Client: Methionine stands out at this site, recurring along the helices that face the antibody. The target is a Hymenobacteraceae protein annotated as a viral A-type inclusion protein, possibly just one domain of it, and the binder is an Fv.

Target sequence: MKNPLLPLLSLVLLGAACAPSPEKKVELLQQEVMALHDSAMANMGTLYSNRKQLTYLRDSVQVQDTLARQSLTTGITHLVKADEEMMQWMRAYRAPEGKPAPEALQYLQQEKEKIAQVQESITQSLRAADSLNTLYSNTPK

Starting design: VH: QVQLQESGPGLVKPSQTLSLTCSFSGFSESTDLGGFGWIRQPSGKGLEWLAHIFEDRFKSYNPSLKSRLTISKDTSKNQVSLKITSVTAADTAVYFCAHAKWNHFFFYYWGQGTLVTVSS VL: DIQMTQSTSSLSASVGDRVTITCRASQSINNVLNWYQQKPGKAVKLLIYYADDLQSGVPSRFSGSGSGTDYTLTISSLQQEDFATYFCQQSGSIPLTFGQGTKLEIK

Here is the predicted structure of the unmutated complex.
């Protein structure tokens, strides 16, 4: 088979070996930070709904045990703190427009770690709320 | 008393930049950590979220329109602005600004809307 | 993107009727569903947030329910001032998206 197309494919692969520019790296990292923000944002309504439900359970006549009420209060506190941490991050975050690429990358890496910690706080508070809701939402018909 | 009022050019020619301004008043600094959004409604169609700005810095855009949108806020003038570049007839709509609590993403307060027509 | 579908675009009813308007999300939205009322020449009003919480100043004849992908707005006894277009909106994912609306008309 005398097909010259194979040598041309080899030349294309050599072109693909170039590293992205510093400006492209900044753009990609900023996209990662924003994706984490969007993931955390998707949980904010669920934080509210769980806070409302756990407050209802804590204040209901069915939950008279002091330890149960303390556990529900702790769960509510974790939900409130996760919400506040998200608000604090959004208030402080500034896109690094006009910054040199090395400075922008360092800043964005730090902010990526911060928003990932916020997401983890949200996730942990929601898992605790799920456990508490399961434990205390058993209402006979 | 919270008030929002949109203003815009009314008529814009295709390929031009549409500039919109929302003037706001009556917000308490201490109780409403939130932001402003822009929503549009083409005639006889549903509502489309365009962008929002939290404080004067954190910006989020509808991904389908992001390359054409710029949102900004001038706190000293109590104004939020939206620019849409390279407009076409598809950008003809009533444009609303609205206030949302960021951590709750529902729009408490809306302006009356301003009609923008894109036509030769 | 999360698509919001209001299967009924127009609904006719009489004063005093019980009216139900439905909204479906293309995926679960964990009750971050809001309802708005739109009348010509007036500002859009928030009615219900987080599926079932009534906004301050909204009459108690309005209520919301649902979970997961399926949500409803109910008007228990329709009044003359309730003839309007009603939109649902999800706020759990960017882009924020609205249903196409349900116009409630006098029969």
């Amino acid at each position: 088979m005398k097909n010259p197309l194979l040598p041309l494919l080899s030349l294309v692969l050599l072109g693909a070996a170039c590293a992205p520019s510093p400006e492209k790296k900044v753009e990609l990292l900023q996209q990662e930070v924003m994706a984490l923000h969007d993931s955390a944002m998707a949980n904010m309504g669920t934080l509210y709904s769980n806070r409302k439900q756990l407050t209802y359970l804590r204040d209901s006549v069915q939950v008279q045990d002091t330890l149960a009420r303390q556990s529900l209060t702790t769960g509510i506190t974790h939900l409130v703190k996760a919400d506040e941490e998200m608000m604090q991050w959004m208030r402080a975050y500034r896109a690094p427009e006009g910054k040199p690429a090395p400075e922008a990358l360092q800043y964005l890496q730090q902010e990526k770690e911060k928003i990932a910690q916020v997401q983890e706080s949200i996730t942990q508070s929601l898992r605790a709320a799920d456990s508490l809701n399961t434990l205390y939402s058993n209402t006979p018909k | 008393q919270v008030q929002l009022q949109e203003s815009g050019p009314g008529l814009v020619k295709p390929s031009q930049t549409l500039s919109l301004t929302c003037s706001f008043s009556g917000f308490s600094e201490s109780t409403d950590l939130g932001g402003f959004g822009w929503i549009r409604q083409p005639s006889g169609k549903g509502l489309e979220w365009l962008a929002h700005i939290f404080e004067d810095r954190f910006k989020s855009y509808n991904p389908s329109l992001k390359s054409r949108l710029t949102i900004s806020k001038d706190t000293s003038k109590n104004q939020v602005s939206l620019k849409i570049t390279s407009v076409t007839a598809a950008d003809t709509a009533v444009y609303f600004c609205a206030h949302a609590k960021w951590n709750h993403f529902f729009f408490y307060y809306w302006g009356q809307g301003t009609l923008v027509t894109v036509s030769s | 993107d999360i698509q919001m579908t209001q299967s009924t675009s127009s609904l006719s009813a009489s004063v005093g009727d019980r009216v139900t308007i439905t909204c479906r999300a293309s995926q679960s939205i964990n009750n971050v569903l809001n309802w708005y009322q739109q009348k010509p020449g007036k500002a859009v009003k928030l009615l219900i947030y987080y599926a079932d919480d009534l906004q301050s100043g909204v009459p108690s004849r309005f209520s919301g329910s649902g979970s997961g992908t399926d949500y409803t707005l109910t008007i228990s006894s329709l009044q003359q001032e309730d003839f309007a277009t009603y939109f649902c909106q999800q706020s759990g994912s960017i882009p924020l998206t609205f249903g196409q609306g349900t116009k409630l008309e006098i029969k």

Consultant: Every structure and binding outcome here is a computational estimate, and none has been measured. Numbering runs sequentially along each chain, without a standard antibody scheme. Binder residues are marked VH or VL, and the template is the best design so far.

Client: What does VL Ser91Leu do in CDR-L3?

Consultant: It is predicted to leave binding about the same. Neither serine nor the larger, hydrophobic leucine makes steady contact with the target, so the extra bulk seems to have nothing to engage. The template keeps serine.

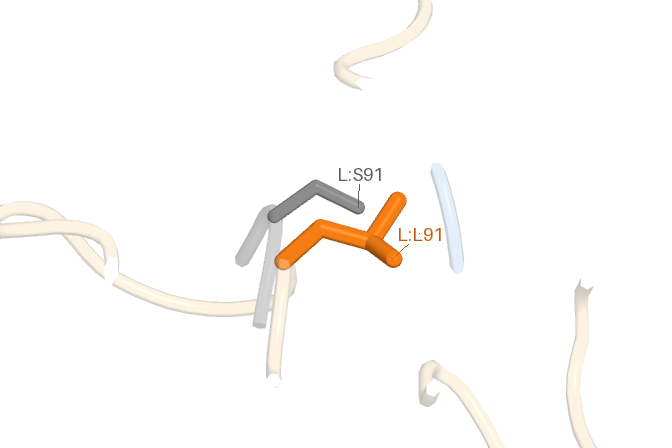
VL Ser91Leu is shown with the old side chain gray and the new one orange; target residues, blue in close-ups, are too distant to appear here. Here and below, any dashes link polar atoms that lie close in one sampled model; the description keeps to bonds found in a majority of the models.

Client: And VH Phe54Tyr/Arg57Glu, both in CDR-H2?

Consultant: That pair is predicted to weaken binding greatly. In the template, VH Phe54 grazes target Met90, and VH Arg57 lies against target Arg94 despite their shared positive charge. Glutamate might look like a natural partner for that arginine, but the variant cannot be placed reliably on the target. The effects of the swaps cannot be separated, and neither is kept.

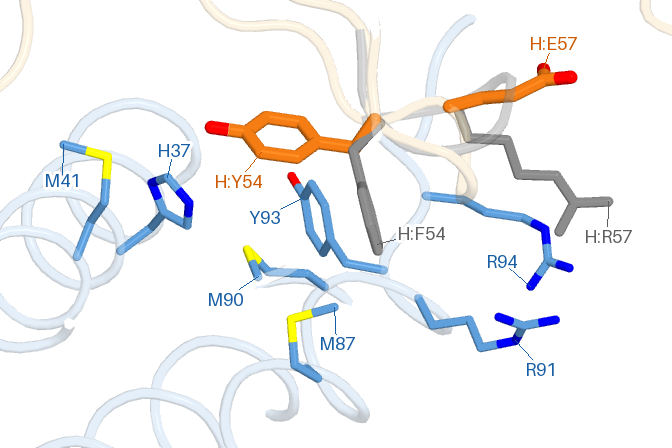
VH Phe54Tyr/Arg57Glu is laid onto the template's pose, near target Met41, Met90 and Arg94.

Client: How does VL Gly92Tyr fare in CDR-L3?

Consultant: It is predicted to strengthen binding, and it becomes the template. Glycine only brushes target Ala42, and tyrosine adds a similarly light touch on Thr46. Elsewhere, VH Trp102 gains packing against target Asp83 and Met86, while VH Asn103 loses its packing against target Met87. The benefit may therefore come indirectly, from how CDR-H3 settles.

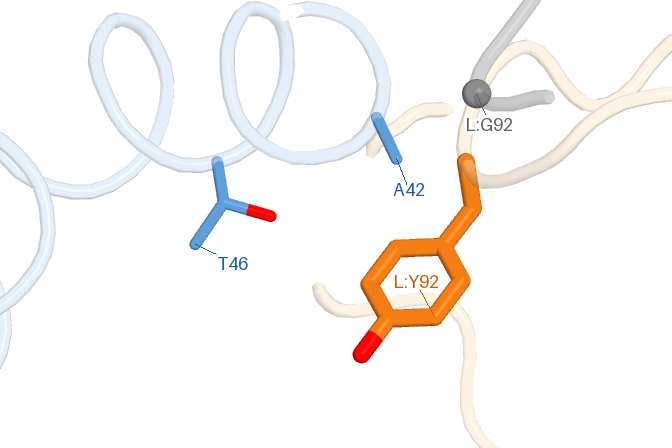
VL Gly92Tyr is shown beside target Ala42 and Thr46.

Client: What about VH Phe105Thr, in CDR-H3 itself?

Consultant: Predicted binding is essentially unchanged. The phenylalanine ring rests on target Met41, whereas the small, polar threonine has no steady partner. That particular ring contact appears dispensable, but with no gain the template retains phenylalanine.

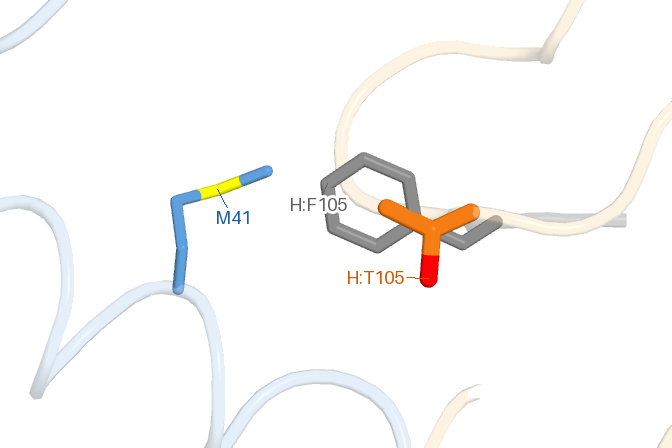
VH Phe105Thr is shown with target Met41.

Client: Suppose we combine VH Phe54Ile/VL Tyr50Met, in CDR-H2 and CDR-L2?

Consultant: This design is predicted to strengthen binding greatly, and both swaps enter the template. VH Ile54 packs against target Met90, as phenylalanine does in the preceding template. VL Met50 keeps the tyrosine's packing against target Gly45 and Tyr48, though a backbone hydrogen bond to target Lys52 drops out, as does the packing of VL Asp53 against that lysine.

Meanwhile, VH Leu33 reaches target Met90 and VH Trp102 reaches target Met41. Replacing rigid rings with slimmer hydrophobic side chains may let the loops sit closer to the methionines, although this comparison cannot divide the credit.

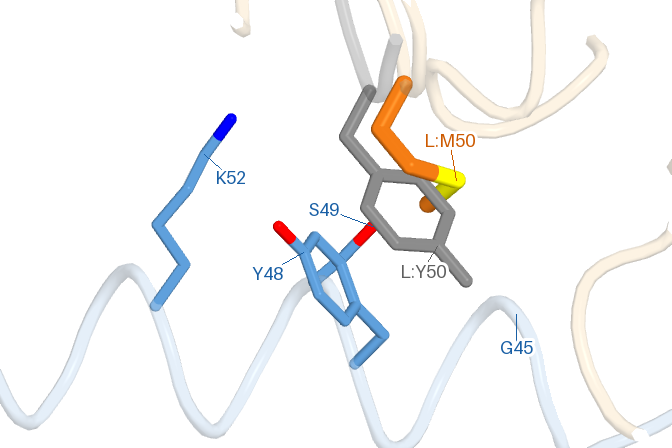
VL Tyr50Met is shown with target Gly45, Tyr48, Ser49 and Lys52.

Client: What happens with VH Ile54Tyr alone?

Consultant: The swap is predicted to weaken binding. Isoleucine sits against target Met90, while tyrosine contacts Met41 instead. A compact, branched side chain seems to suit this spot better than a long ring with a polar tip, so isoleucine stays.

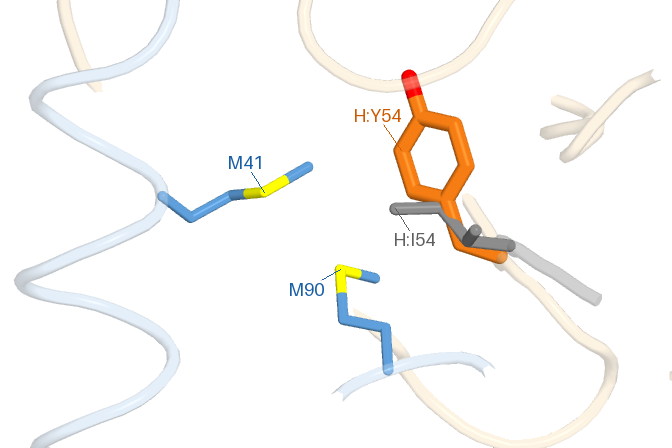
VH Ile54Tyr is shown with target Met41 and Met90.

Client: And VH Phe58Leu, further along CDR-H2?

Consultant: It is predicted to weaken binding sharply, so the template is unchanged. Both side chains touch target Met34, His37, Trp89, Met90 and Tyr93. The variant even adds contacts, from VH Ser60 and VL Ile94 to target Asp38 and from VL Met50 to target Ser49, though VH Thr31 loses its backbone hydrogen bond to target Arg91.

The contacts alone do not explain so large a drop. Probably a broad, flat ring fits among these aromatic and sulfur-containing side chains more fully than leucine can.

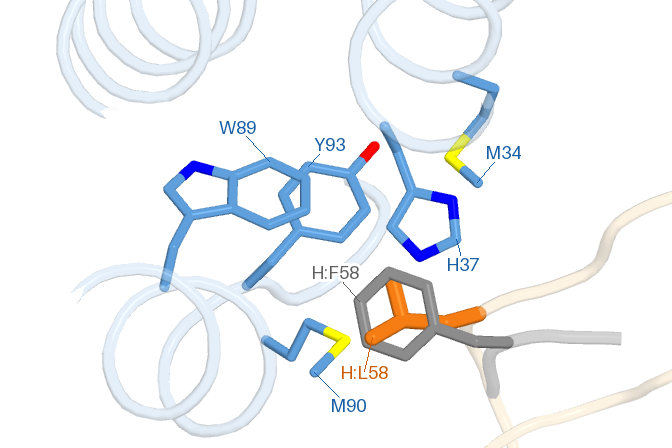
VH Phe58Leu is shown among target Met34, His37, Trp89, Met90 and Tyr93.

Client: How about VH Lys101Pro/VL Met50Tyr?

Consultant: Together they are predicted to weaken binding, and neither is adopted. VH position 101, in CDR-H3, has no steady target contact with either residue, and VL Tyr50 still meets target Gly45 and Tyr48. However, the contacts of VH Leu33 with target Met90 and VH Trp102 with target Met41 disappear, along with the VH Thr31 hydrogen bond.

Those packing contacts first appear in the design that introduces VL Met50, which hints that methionine supports them. Proline could also reshape CDR-H3, so the cause remains uncertain.

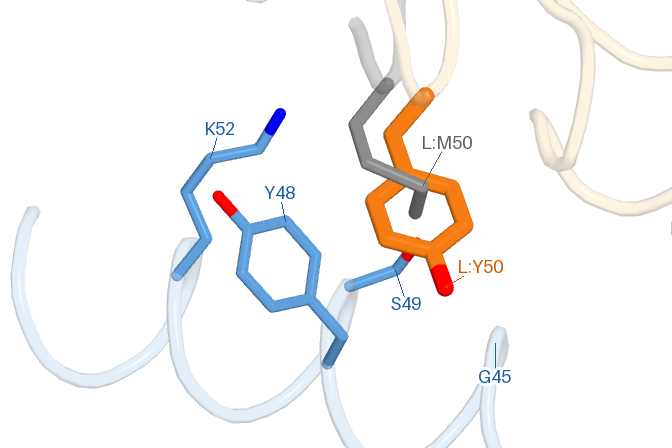
VL Met50Tyr is shown beside target Gly45, Tyr48, Ser49 and Lys52.

Client: What does VH Thr31Asp do in CDR-H1?

Consultant: Weaker binding is the prediction. Threonine takes part in a backbone hydrogen bond with target Arg91, while aspartate holds no steady contact, despite carrying the opposite charge to arginine. The branched threonine may help maintain the local loop shape, and it stays in the template.

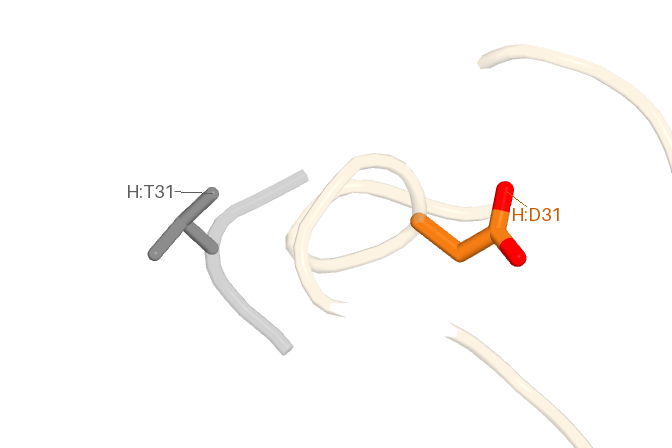
VH Thr31Asp is shown with the template laid onto the variant's pose and no target residue near enough to draw.

Client: And VL Asp52Ile, in CDR-L2?

Consultant: This swap is predicted to weaken binding. Aspartate forms a salt bridge with target Lys52, and the uncharged isoleucine offers no lasting contact in its place. Losing the charge pair is the likely cost, so aspartate is retained.

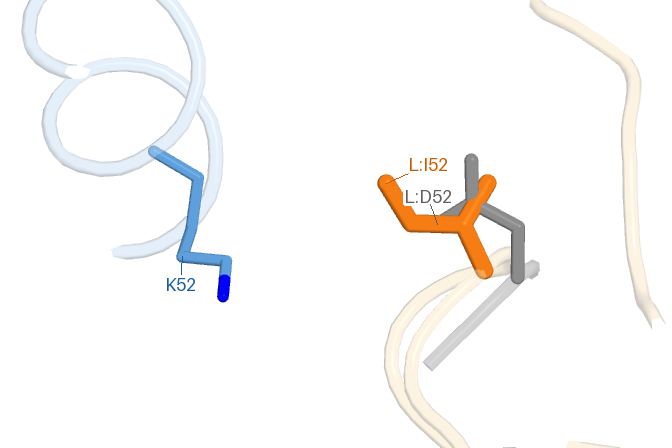
VL Asp52Ile is shown with target Lys52.

Client: What about its neighbor, with VL Asp53Arg?

Consultant: That is predicted to weaken binding severely, and it is set aside. VL Asp53 hydrogen-bonds to target Tyr48 and forms a salt bridge with target Lys52. The arginine variant has no dependable pose, so its contacts are unknown. Plausibly, a long, positive side chain both removes the salt bridge and repels the lysine.

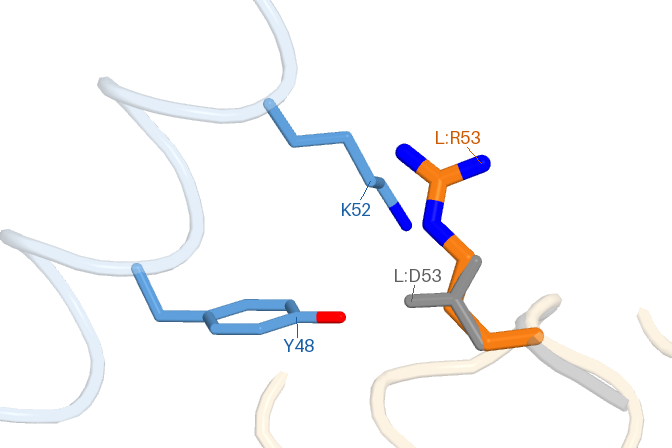
VL Asp53Arg is laid onto the template's pose beside target Tyr48 and Lys52.

Client: How does VH Arg57Glu/Phe105Arg compare?

Consultant: Binding is predicted to be far weaker, so the template stands. There, VH Arg57 hydrogen-bonds to the backbone of target Met90, Arg91 and Tyr93 and rests against Arg94, while VH Phe105 touches target Met41. The variant's placement is too uncertain to describe.

Arginine can donate hydrogen bonds to carbonyls exposed at a helix end, which a glutamate side chain cannot. That may outweigh the nearby like charge. Both designs containing VH Glu57 fare very poorly, but each includes another swap, so the case is only suggestive.

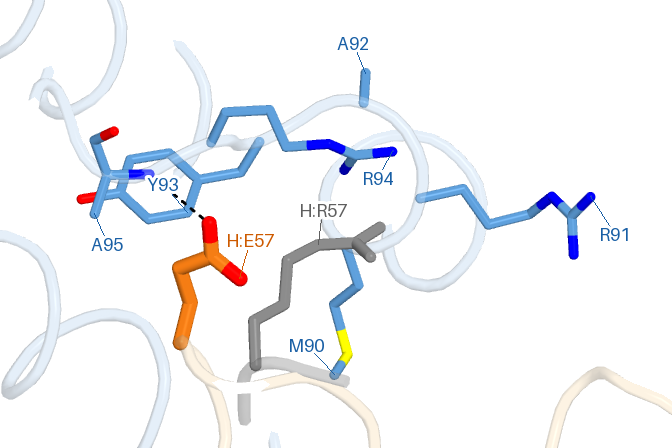
VH Arg57Glu is shown with the target stretch from Met90 to Ala95.

Client: What comes of VH Phe58Gly?

Consultant: It is predicted to weaken binding greatly. Glycine removes the entire ring that lies among target Met34, His37, Trp89, Met90 and Tyr93, and no trustworthy pose emerges. Added loop flexibility could contribute, but taken with the leucine result, this suggests the ring itself matters. Phenylalanine stays.

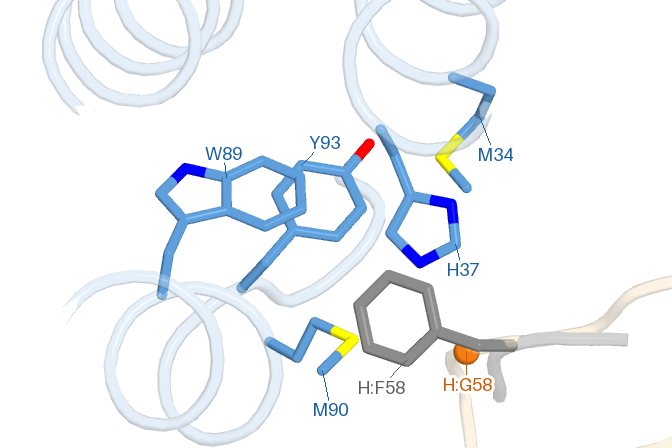
VH Phe58Gly is shown with target Met34, His37, Trp89, Met90 and Tyr93.

Client: And VH Phe36Glu, in CDR-H1?

Consultant: This one is predicted to strengthen binding and is carried into the template. Neither residue steadily touches the target, and the only added contact is a hydrogen bond from VL Asn30 to target Thr46. A shift in loop support or in the pairing of VH and VL is conceivable, but the contacts leave the cause unexplained.

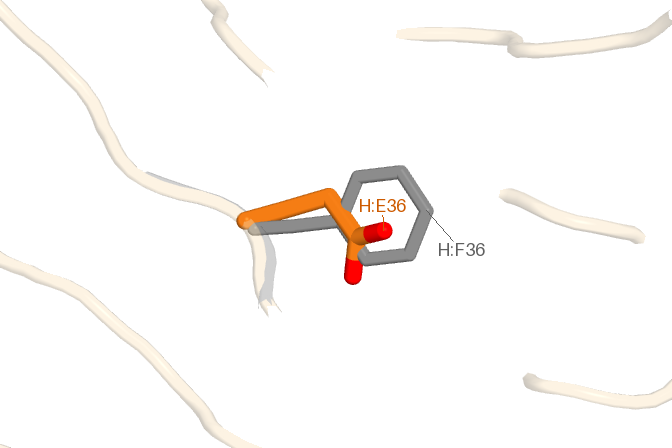
VH Phe36Glu is shown with no target residue close enough to draw.

Client: What does VH Leu33Tyr do in the same loop?

Consultant: It is predicted to weaken binding, so leucine remains. Leucine packs against target Met87, Met90 and Arg91. Tyrosine keeps Met87 and Arg91 but loses Met90, and the backbone hydrogen bond between VH Thr31 and target Arg91 also goes. The larger ring may nudge the loop out of position.

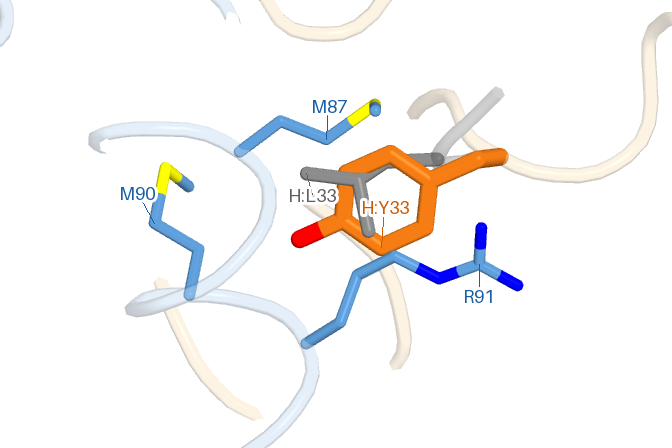
VH Leu33Tyr is shown beside target Met87, Met90 and Arg91.

Client: Which design is best overall?

Consultant: The one carrying VH Phe36Glu/Phe54Ile and VL Tyr50Met/Gly92Tyr. It is predicted to bind far more strongly than the starting design, and its interface is modelled with confidence.

Final design: VH: QVQLQESGPGLVKPSQTLSLTCSFSGFSESTDLGGEGWIRQPSGKGLEWLAHIIEDRFKSYNPSLKSRLTISKDTSKNQVSLKITSVTAADTAVYFCAHAKWNHFFFYYWGQGTLVTVSS VL: DIQMTQSTSSLSASVGDRVTITCRASQSINNVLNWYQQKPGKAVKLLIYMADDLQSGVPSRFSGSGSGTDYTLTISSLQQEDFATYFCQQSYSIPLTFGQGTKLEIK

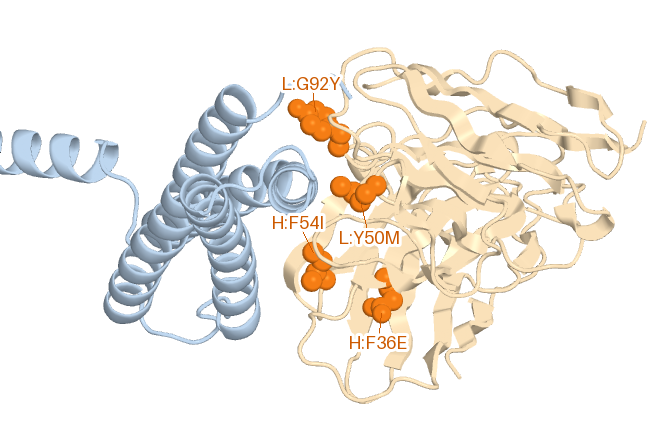
The whole final complex is shown with the target pale blue, the binder pale orange and the side chains that differ from the start as orange spheres.

Client: So what does this target want from a binder?

Consultant: The predictions favor closely fitted hydrophobic side chains over its methionines: an aromatic ring at VH Phe58, and aliphatic ones at VH Leu33 and VH Ile54, all meeting target Met90. VH Trp102 also spreads across this patch, although no swap tests it. VL Met50 appears to suit target Gly45 and Tyr48, on the evidence of paired swaps only.

Around that core, they favor acidic VL Asp52 and VL Asp53 facing target Lys52, VH Thr31 with its backbone bond to target Arg91, and probably VH Arg57 as a donor to the target backbone. VL Tyr92 and VH Glu36 are favored despite little or no direct contact, while VL position 91 and VH position 105 tolerate leucine and threonine, respectively.

They argue against shrinking VH Phe58, putting tyrosine at VH positions 33 or 54, and removing or reversing the CDR-L2 negative charges. Nor do they support adding an acid merely because a target arginine is nearby.